# Substitutions at the interface between a nanobody and a HigA2-like protein

The target is a HigA2-like helix-turn-helix domain-containing protein from Hyphomicrobiales: MKKPTSTKSSGNVFADLGLPNADEHLIKAEIVLGIAARIKSKGLTQAQASKLIGLAQPDVSKLLRGQFGGYSYERLFGFLVALGERVKIEVSDAKTKKQARVELEMS

The starting binder is a nanobody of 117 residues: QLQLVESGGGLVQAGGSLRLSCTASGSTNLMGWFRQGPGKEREFVAVILIILDVTYYVDSVKGRFTISRDNAKNTLYLQMNSLKSEDTAVYYCAATLTGRIGGGYYWGKGTRVTVSS

Folding the sequences together gives this model.
Amino acid sequence: MKKPTSTKSSGNVFADLGLPNADEHLIKAEIVLGIAARIKSKGLTQAQASKLIGLAQPDVSKLLRGQFGGYSYERLFGFLVALGERVKIEVSDAKTKKQARVELEMS
Amino acid sequence: QLQLVESGGGLVQAGGSLRLSCTASGSTNLMGWFRQGPGKEREFVAVILIILDVTYYVDSVKGRFTISRDNAKNTLYLQMNSLKSEDTAVYYCAATLTGRIGGGYYWGKGTRVTVSS
Repeated sequence: MKKPTSTKSSGNVFADLGLPNADEHLIKAEIVLGIAARIKSKGLTQAQASKLIGLAQPDVSKLLRGQFGGYSYERLFGFLVALGERVKIEVSDAKTKKQARVELEMS
Repeated sequence: QLQLVESGGGLVQAGGSLRLSCTASGSTNLMGWFRQGPGKEREFVAVILIILDVTYYVDSVKGRFTISRDNAKNTLYLQMNSLKSEDTAVYYCAATLTGRIGGGYYWGKGTRVTVSS
């Protein structure tokens, strides 16, 4: 089966919507998806997740409903670690100026 | 490896409604709809971030199109109301694999929507 090879979206839905800092927003969204997936896989209620990650339960609810733009990468990574995820940061030479950016890979 | 099957396209008069469906063969974090009109490039229409249950729409369809999902059937719907001739396009279901929402999309084969004036 062939995939269509032509797509004119940026590959970033937030850029397609015209949001400022769309690349940063996408990275934070992917971290939050990881947080949500881990909460689900561990069978945690929002109250249990609240205690584990150190956020009040209403803030956990807001985070999981997509209100994450005010959180730094540091805080979001901290939530992943509190949920038992390993966060490894790799810094390498960019081969082009376009590649000189922050990227996230969730395994 | 992810397979997406769309249905529900057809011919409809302006002002009418259609409901598109897309069934995914496996789990994904993002499902959505893009469309490609005659002589145009594929453009974003609507998306849901599944775990977060958060939806986004392109401005031109806000208030007219609604995305929804049946989790038990792994099926995404697009309810299209108040259709306009400019909505004429092949509508493609899109999805990402688990763990990514910005690394590109897997695509269905598309379903054609024609809105006559």

The site combines helices and loops. The target's helices offer the nonpolar residues V13, F14, L17, L26, A29, V32 and L33 alongside the acidic D16 and E30, while its loops supply S9, G11 and R65. In the starting complex, binder F44, V47 and Y56 gather around target V13, F14 and L17, and binder R100, I101 and G102 meet target E30.

Both chains are numbered sequentially, without an antibody numbering scheme. Every structure and outcome here reflects a model's prediction, not a laboratory measurement. Each step makes one or two substitutions in the incumbent, the best binder so far, and is judged against it.

## Step 1: I51G

I51G is predicted to make the binder hold the target about as well as before. The isoleucine rests against target A36, whereas glycine only grazes L33 and A36. The pose shifts, and binder I101 and G102 lose their backbone hydrogen bonds to target E30. New contacts, including a hydrogen bond from binder N29 to that glutamate, may compensate. The incumbent stays.

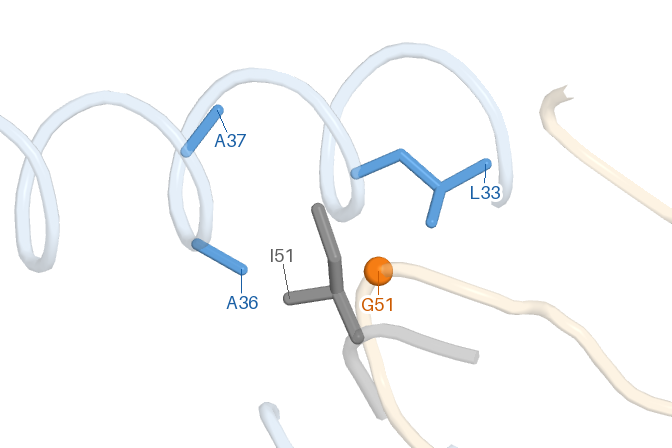
I51G beside target L33, A36 and A37, with the old side chain in gray, the new in orange and target residues in blue. The close-ups each come from a single predicted structure, whose polar contacts are dashed; a bond that most other predictions lack is treated as absent in the text.

## Step 2: V54E and R100I

With V54E and R100I, the modelled interface is far worse than the incumbent's, and the pair is dropped. Binder V54 lies against target R65, and binder R100 forms a salt bridge with target E30. Isoleucine cannot keep that charge pairing, but the variant has no reliable pose and neither substitution can be blamed alone.

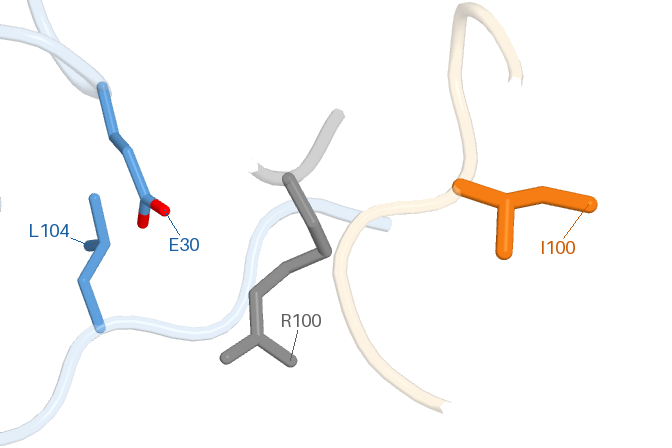
R100I laid onto the earlier pose, near target E30 and L104.

## Step 3: I101L

Swapped into the incumbent, I101L leaves predicted binding about the same. Both side chains nestle among target L26, A29, E30 and L33, and the backbone hydrogen bond to E30 persists. Binder L30 also gains contact with target V13. The patch appears to accept either aliphatic shape, and I101 is retained.

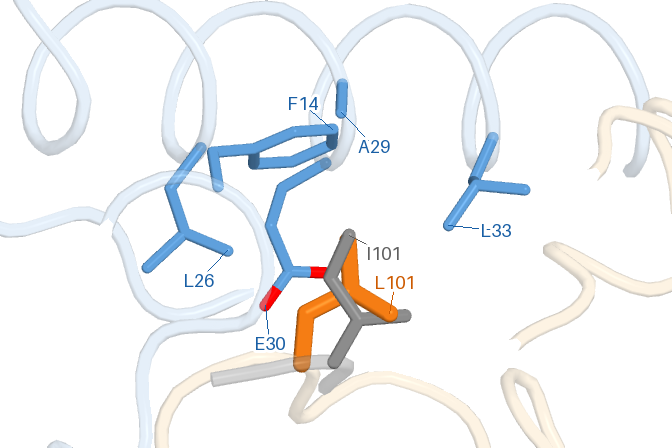
I101L among target F14, L26, A29, E30 and L33.

## Step 4: N29T and L52Y

Should N29T and L52Y be made, recognition of the target is expected to deteriorate. Binder N29 only brushes target L33, while binder L52 fits against target V32, L33 and L64. Tyrosine may be too bulky there, though the variant cannot be placed with confidence and threonine could also contribute. Neither is kept.

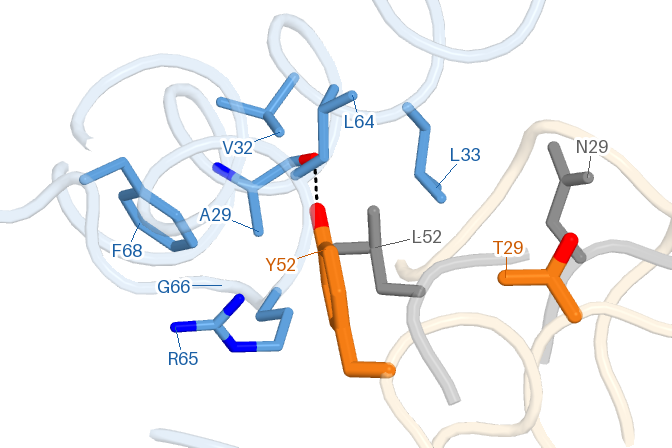
L52Y and N29T with target residues including V32, L33 and L64.

## Step 5: G99M

The computed verdict on G99M is greatly reduced binding. Binder G99 makes only glancing contact with target M106, and the methionine variant has no dependable pose. Glycine may be needed for its small size or for the backbone angles it permits, and it stays.

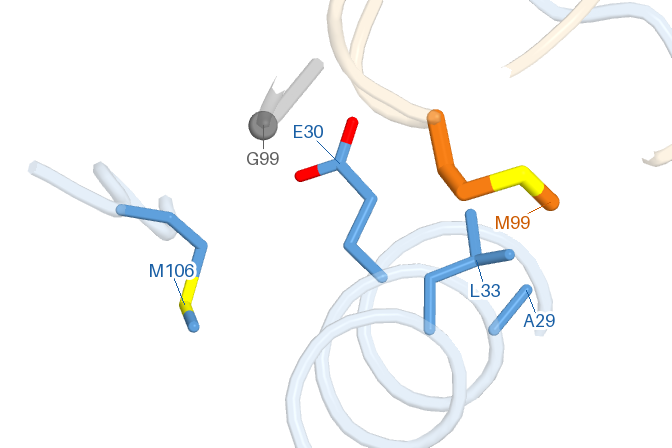
G99M laid onto the earlier pose, near target A29, E30, L33 and M106.

## Step 6: V47I

V47I is predicted to make the binder hold the target less well. The valine sits against target V13, and isoleucine adds just one carbon. A snug fit with no spare room would explain the loss, although the variant's placement is too uncertain to confirm it. V47 remains.

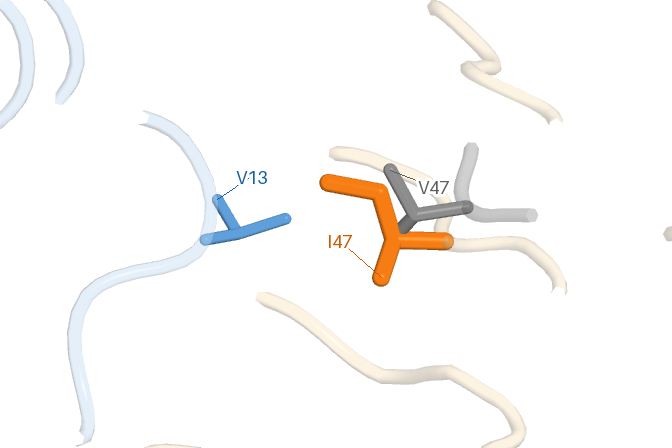
V47I beside target V13.

## Step 7: L97T and G104P

With L97T and G104P, the modelled interface is better than the incumbent's, and both are carried forward. Neither position touches the target steadily, before or after. Elsewhere, binder L30, F34 and R100 gain packing against target V13, D16 and E30, respectively, while binder L52 leaves target L64. The effect seems indirect. Proline may stiffen the binding loop, but its share cannot be separated from threonine's.

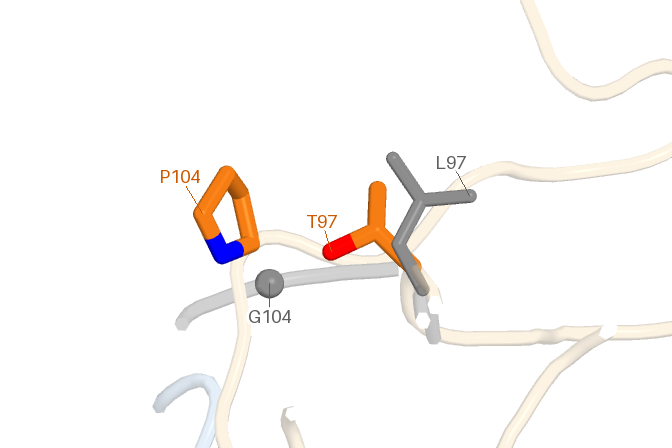
G104P and L97T, with no target residue close enough to draw.

## Step 8: L49A and Y105E

Introduced together, L49A and Y105E severely impair predicted binding and are discarded. Binder L49 scarcely reaches target F14, but binder Y105 lies against target S9 and G11 and hydrogen-bonds to the backbone of V13. Trading that ring for a charged group is a plausible cause, though the substitutions are not separated and no trustworthy pose emerges.

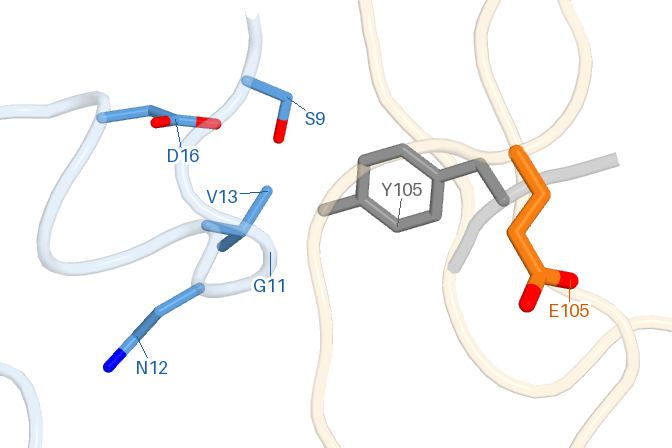
Y105E near target S9, G11, N12, V13 and D16.

## Step 9: Y105V

Should Y105V be made, recognition is expected to deteriorate sharply. The model cannot settle on a pose, and this time the loss belongs to position 105 alone. Valine has neither a broad ring to cover target S9 and G11 nor a hydroxyl to reach the V13 backbone, which suggests that one or both matter. The tyrosine stays.

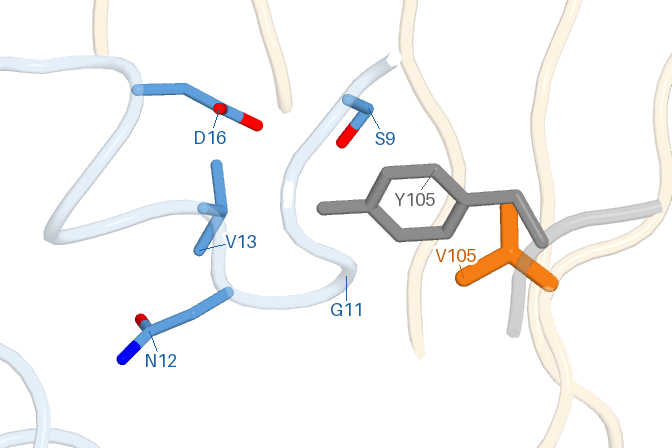
Y105V laid onto the earlier pose, near target S9, G11 and V13.

## Step 10: I51V and I101G

The computed verdict on I51V with I101G is much weaker binding, so the incumbent stands. Binder I51 now contacts target L33, and binder I101 covers target L26, A29, E30 and L33. The variant lacks a reliable pose. Glycine would leave that patch bare, probably a greater cost than trimming position 51, although neither is tested alone.

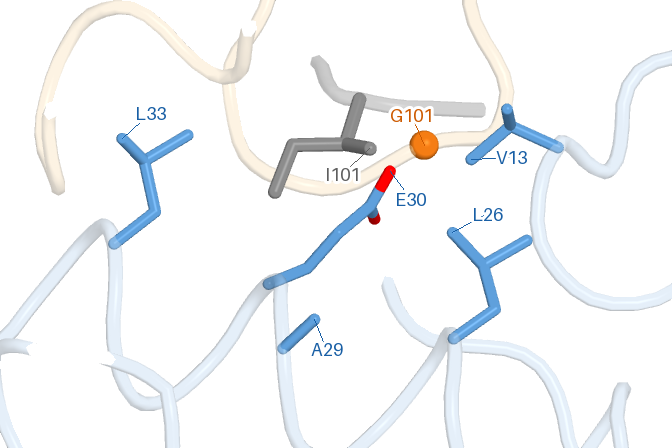
I101G laid onto the earlier pose, facing target L26, A29, E30 and L33.

## Step 11: G103S

G103S is predicted to make the binder grip the target less well. The glycine forms a backbone-to-backbone hydrogen bond with target G11, a residue that serine merely skims. As the pose shifts, binder L52 replaces N29 against target L33, and binder I101 loses target A29. A side chain here probably hinders the close approach of the backbones. G103 is kept.

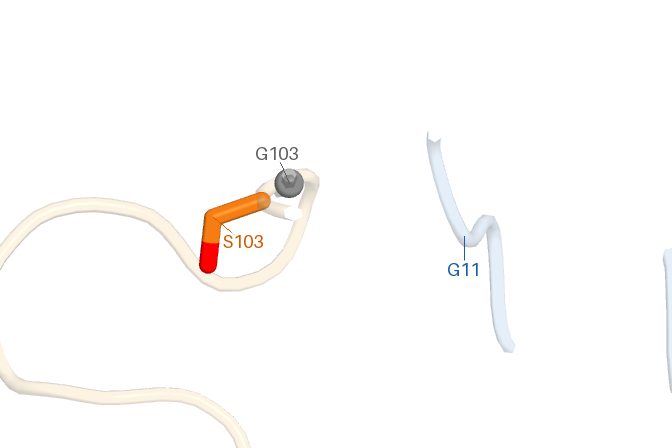
G103S beside target G11.

## Step 12: R100Y

With R100Y, the modelled interface is about equal to the incumbent's. Arginine's packing and salt bridge with target E30 give way to tyrosine resting on target E105. The pose shifts, and binder L52 regains target L64. The salt bridge thus seems replaceable when other contacts form, but R100 stays.

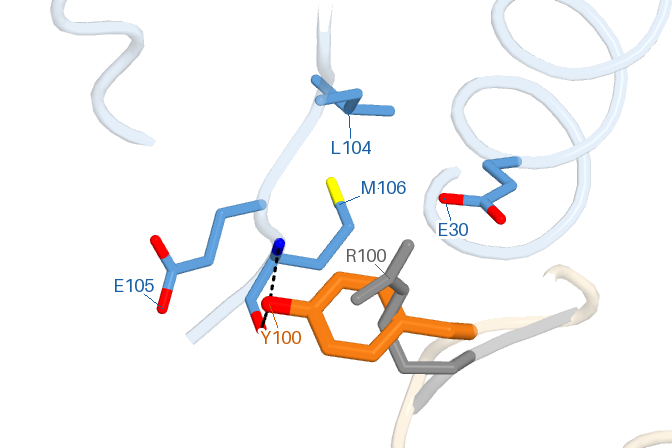
R100Y near target E30, L104, E105 and M106.

## Step 13: T96R

Placed in the incumbent, T96R greatly impairs predicted binding and is rejected. The threonine has no steady contact with the target and the variant has no well-defined pose, so contacts do not explain the result. A long, charged side chain might disturb the base of the binding loop.

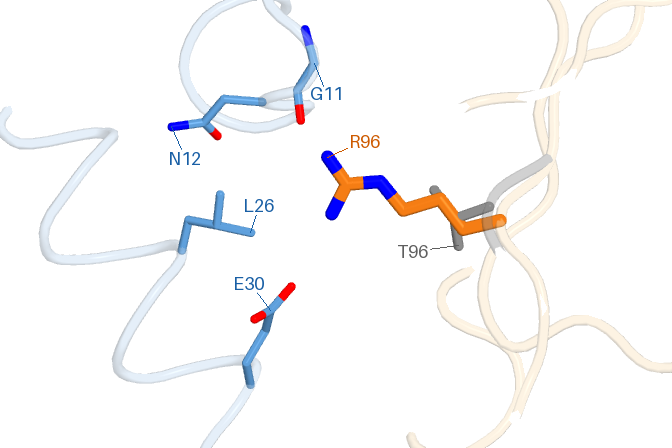
T96R laid onto the earlier pose, with target G11, N12, L26 and E30.

## Step 14: G102M

Should G102M be made, recognition is expected to decline. Methionine keeps the backbone hydrogen bond to target E30 and adds contact with L26. Binder L52 gains target L33, but binder N29 loses it, and binder F34 parts from target D16. Making room for the side chain may cost more than it returns. G102 remains.

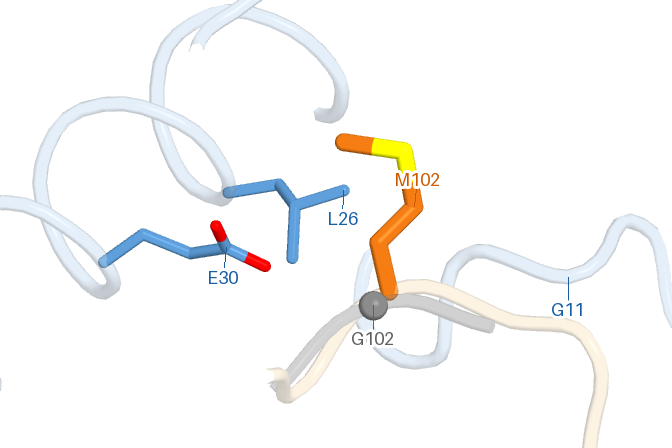
G102M near target G11, L26 and E30.

## Step 15: R100G and I101R

The computed verdict on R100G with I101R is greatly reduced binding, and neither is kept. Glycine removes the side chain that pairs with target E30, while arginine brings a charge to the position facing target L26, A29 and L33. Burying that charge is probably costly, but the pose is uncertain and the effects cannot be separated.

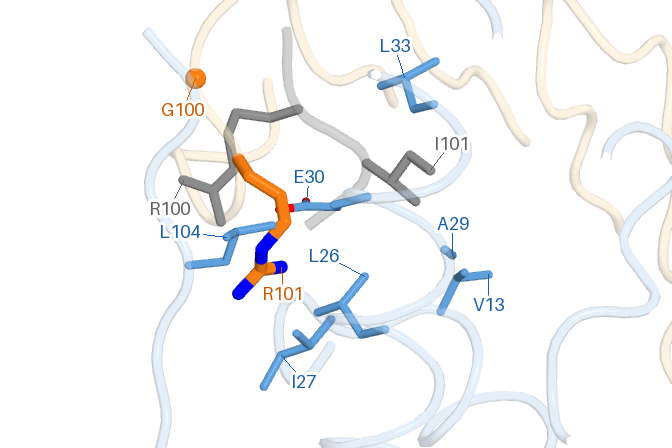
I101R and R100G laid onto the earlier pose, near target L26, A29, E30 and L33.

## Step 16: N29E

N29E is predicted to make the binder hold the target better, and it joins the incumbent. Asparagine and glutamate both lean on target L33. Binder R100 loses its packing against target E30 but keeps the salt bridge. No new interaction appears, so the contacts leave this gain unexplained.

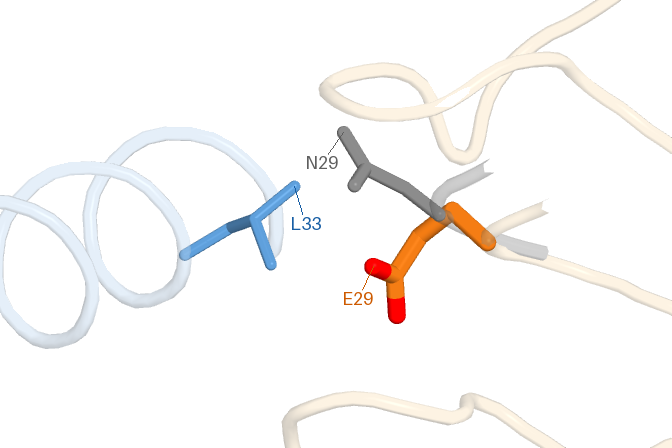
N29E beside target L33.

## Step 17: I51L

With I51L, the modelled interface is better than the incumbent's, and the substitution is carried forward. Isoleucine lies against target L33 alone, whereas leucine also reaches A36 and A37. Leucine branches farther from the backbone, which probably lets it spread over the shallow surface that these alanines form on the helix.

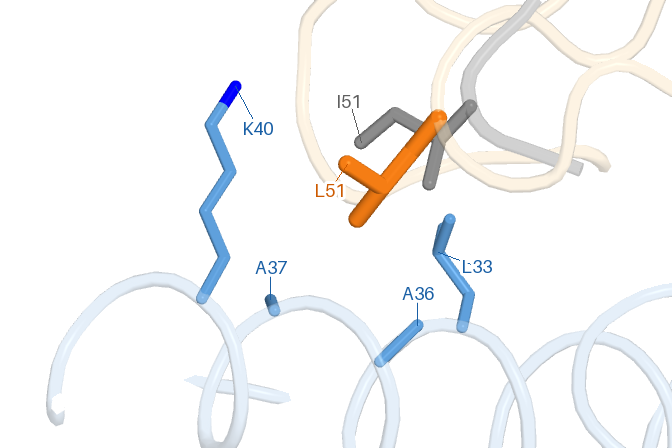
I51L with target L33, A36, A37 and K40.

## Step 18: L52Y and Y105L

Swapped into the incumbent, L52Y and Y105L severely impair predicted binding and are dropped. Binder L52 touches only target V32, while Y52 extends to A29, L33, L64, R65, G66 and F68 and hydrogen-bonds to the A29 backbone. Binder L105, however, loses tyrosine's hold on target G11 and V13. Binder F44, L51 and I101 also lose packing against target D16, A37 and E30, respectively. The result is consistent with step 9 and shows that a locally richer interface can be poorer overall.

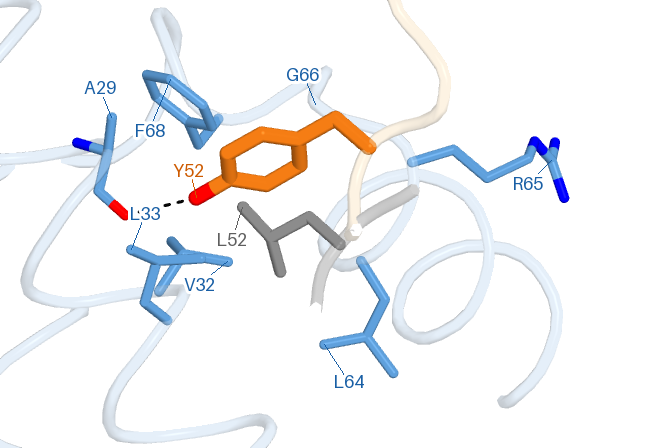
L52Y among target A29, V32, L33, L64, R65, G66 and F68.

## Step 19: V54Y and G99S

Should V54Y and G99S be made, recognition is expected to deteriorate greatly. Binder position 54 moves from target R65 to G66, position 99 loses its faint contact with target L33, and the pose shifts. Step 5 casts suspicion on replacing the glycine, but tyrosine's bulk may also contribute. The incumbent stands.

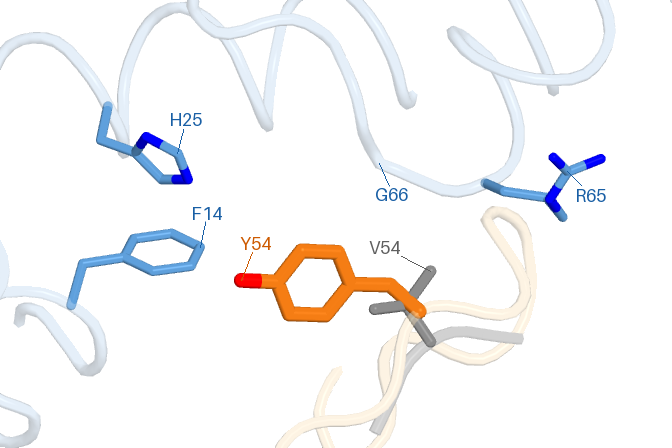
V54Y near target F14, H25, R65 and G66.

## The final design and what the target wants

The best design carries N29E, I51L, L97T and G104P. It is predicted to bind far better than the starting nanobody, and its interface is modelled with moderate confidence.

Its sequence is: QLQLVESGGGLVQAGGSLRLSCTASGSTELMGWFRQGPGKEREFVAVILILLDVTYYVDSVKGRFTISRDNAKNTLYLQMNSLKSEDTAVYYCAATTTGRIGGPYYWGKGTRVTVSS

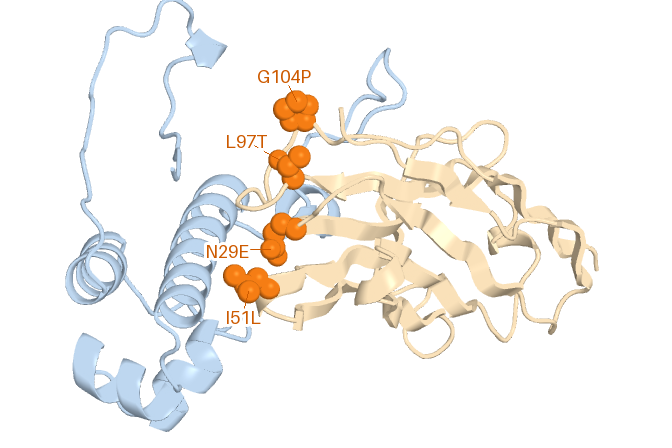
The final complex, with the target in pale blue, the binder in pale orange and side chains that differ from the start as orange spheres.

Along the target helix from L26 to A37, the predictions favor aliphatic side chains: isoleucine or leucine at binder position 101, and leucine at 51. They also prefer glutamate to asparagine at 29, and T97 with P104 as a pair, though neither gain traces to a new contact by those residues. Binder position 100 accepts arginine or tyrosine.

Near target G11 and V13, the predictions favor tyrosine at binder position 105 and glycine at 103, both hydrogen-bonded to the target's backbone. Binder F44, V47 and Y56 cover the neighboring nonpolar patch. Valine is preferred to isoleucine at 47, while F44 and Y56 go untested.

The predictions argue against adding side chains at binder G99, G102 or G103, placing arginine at 96, and removing the tyrosine at 105. Glycine or arginine at 101, tyrosine at 52, and glutamate or tyrosine at 54 also warrant caution, although that evidence comes only from paired substitutions.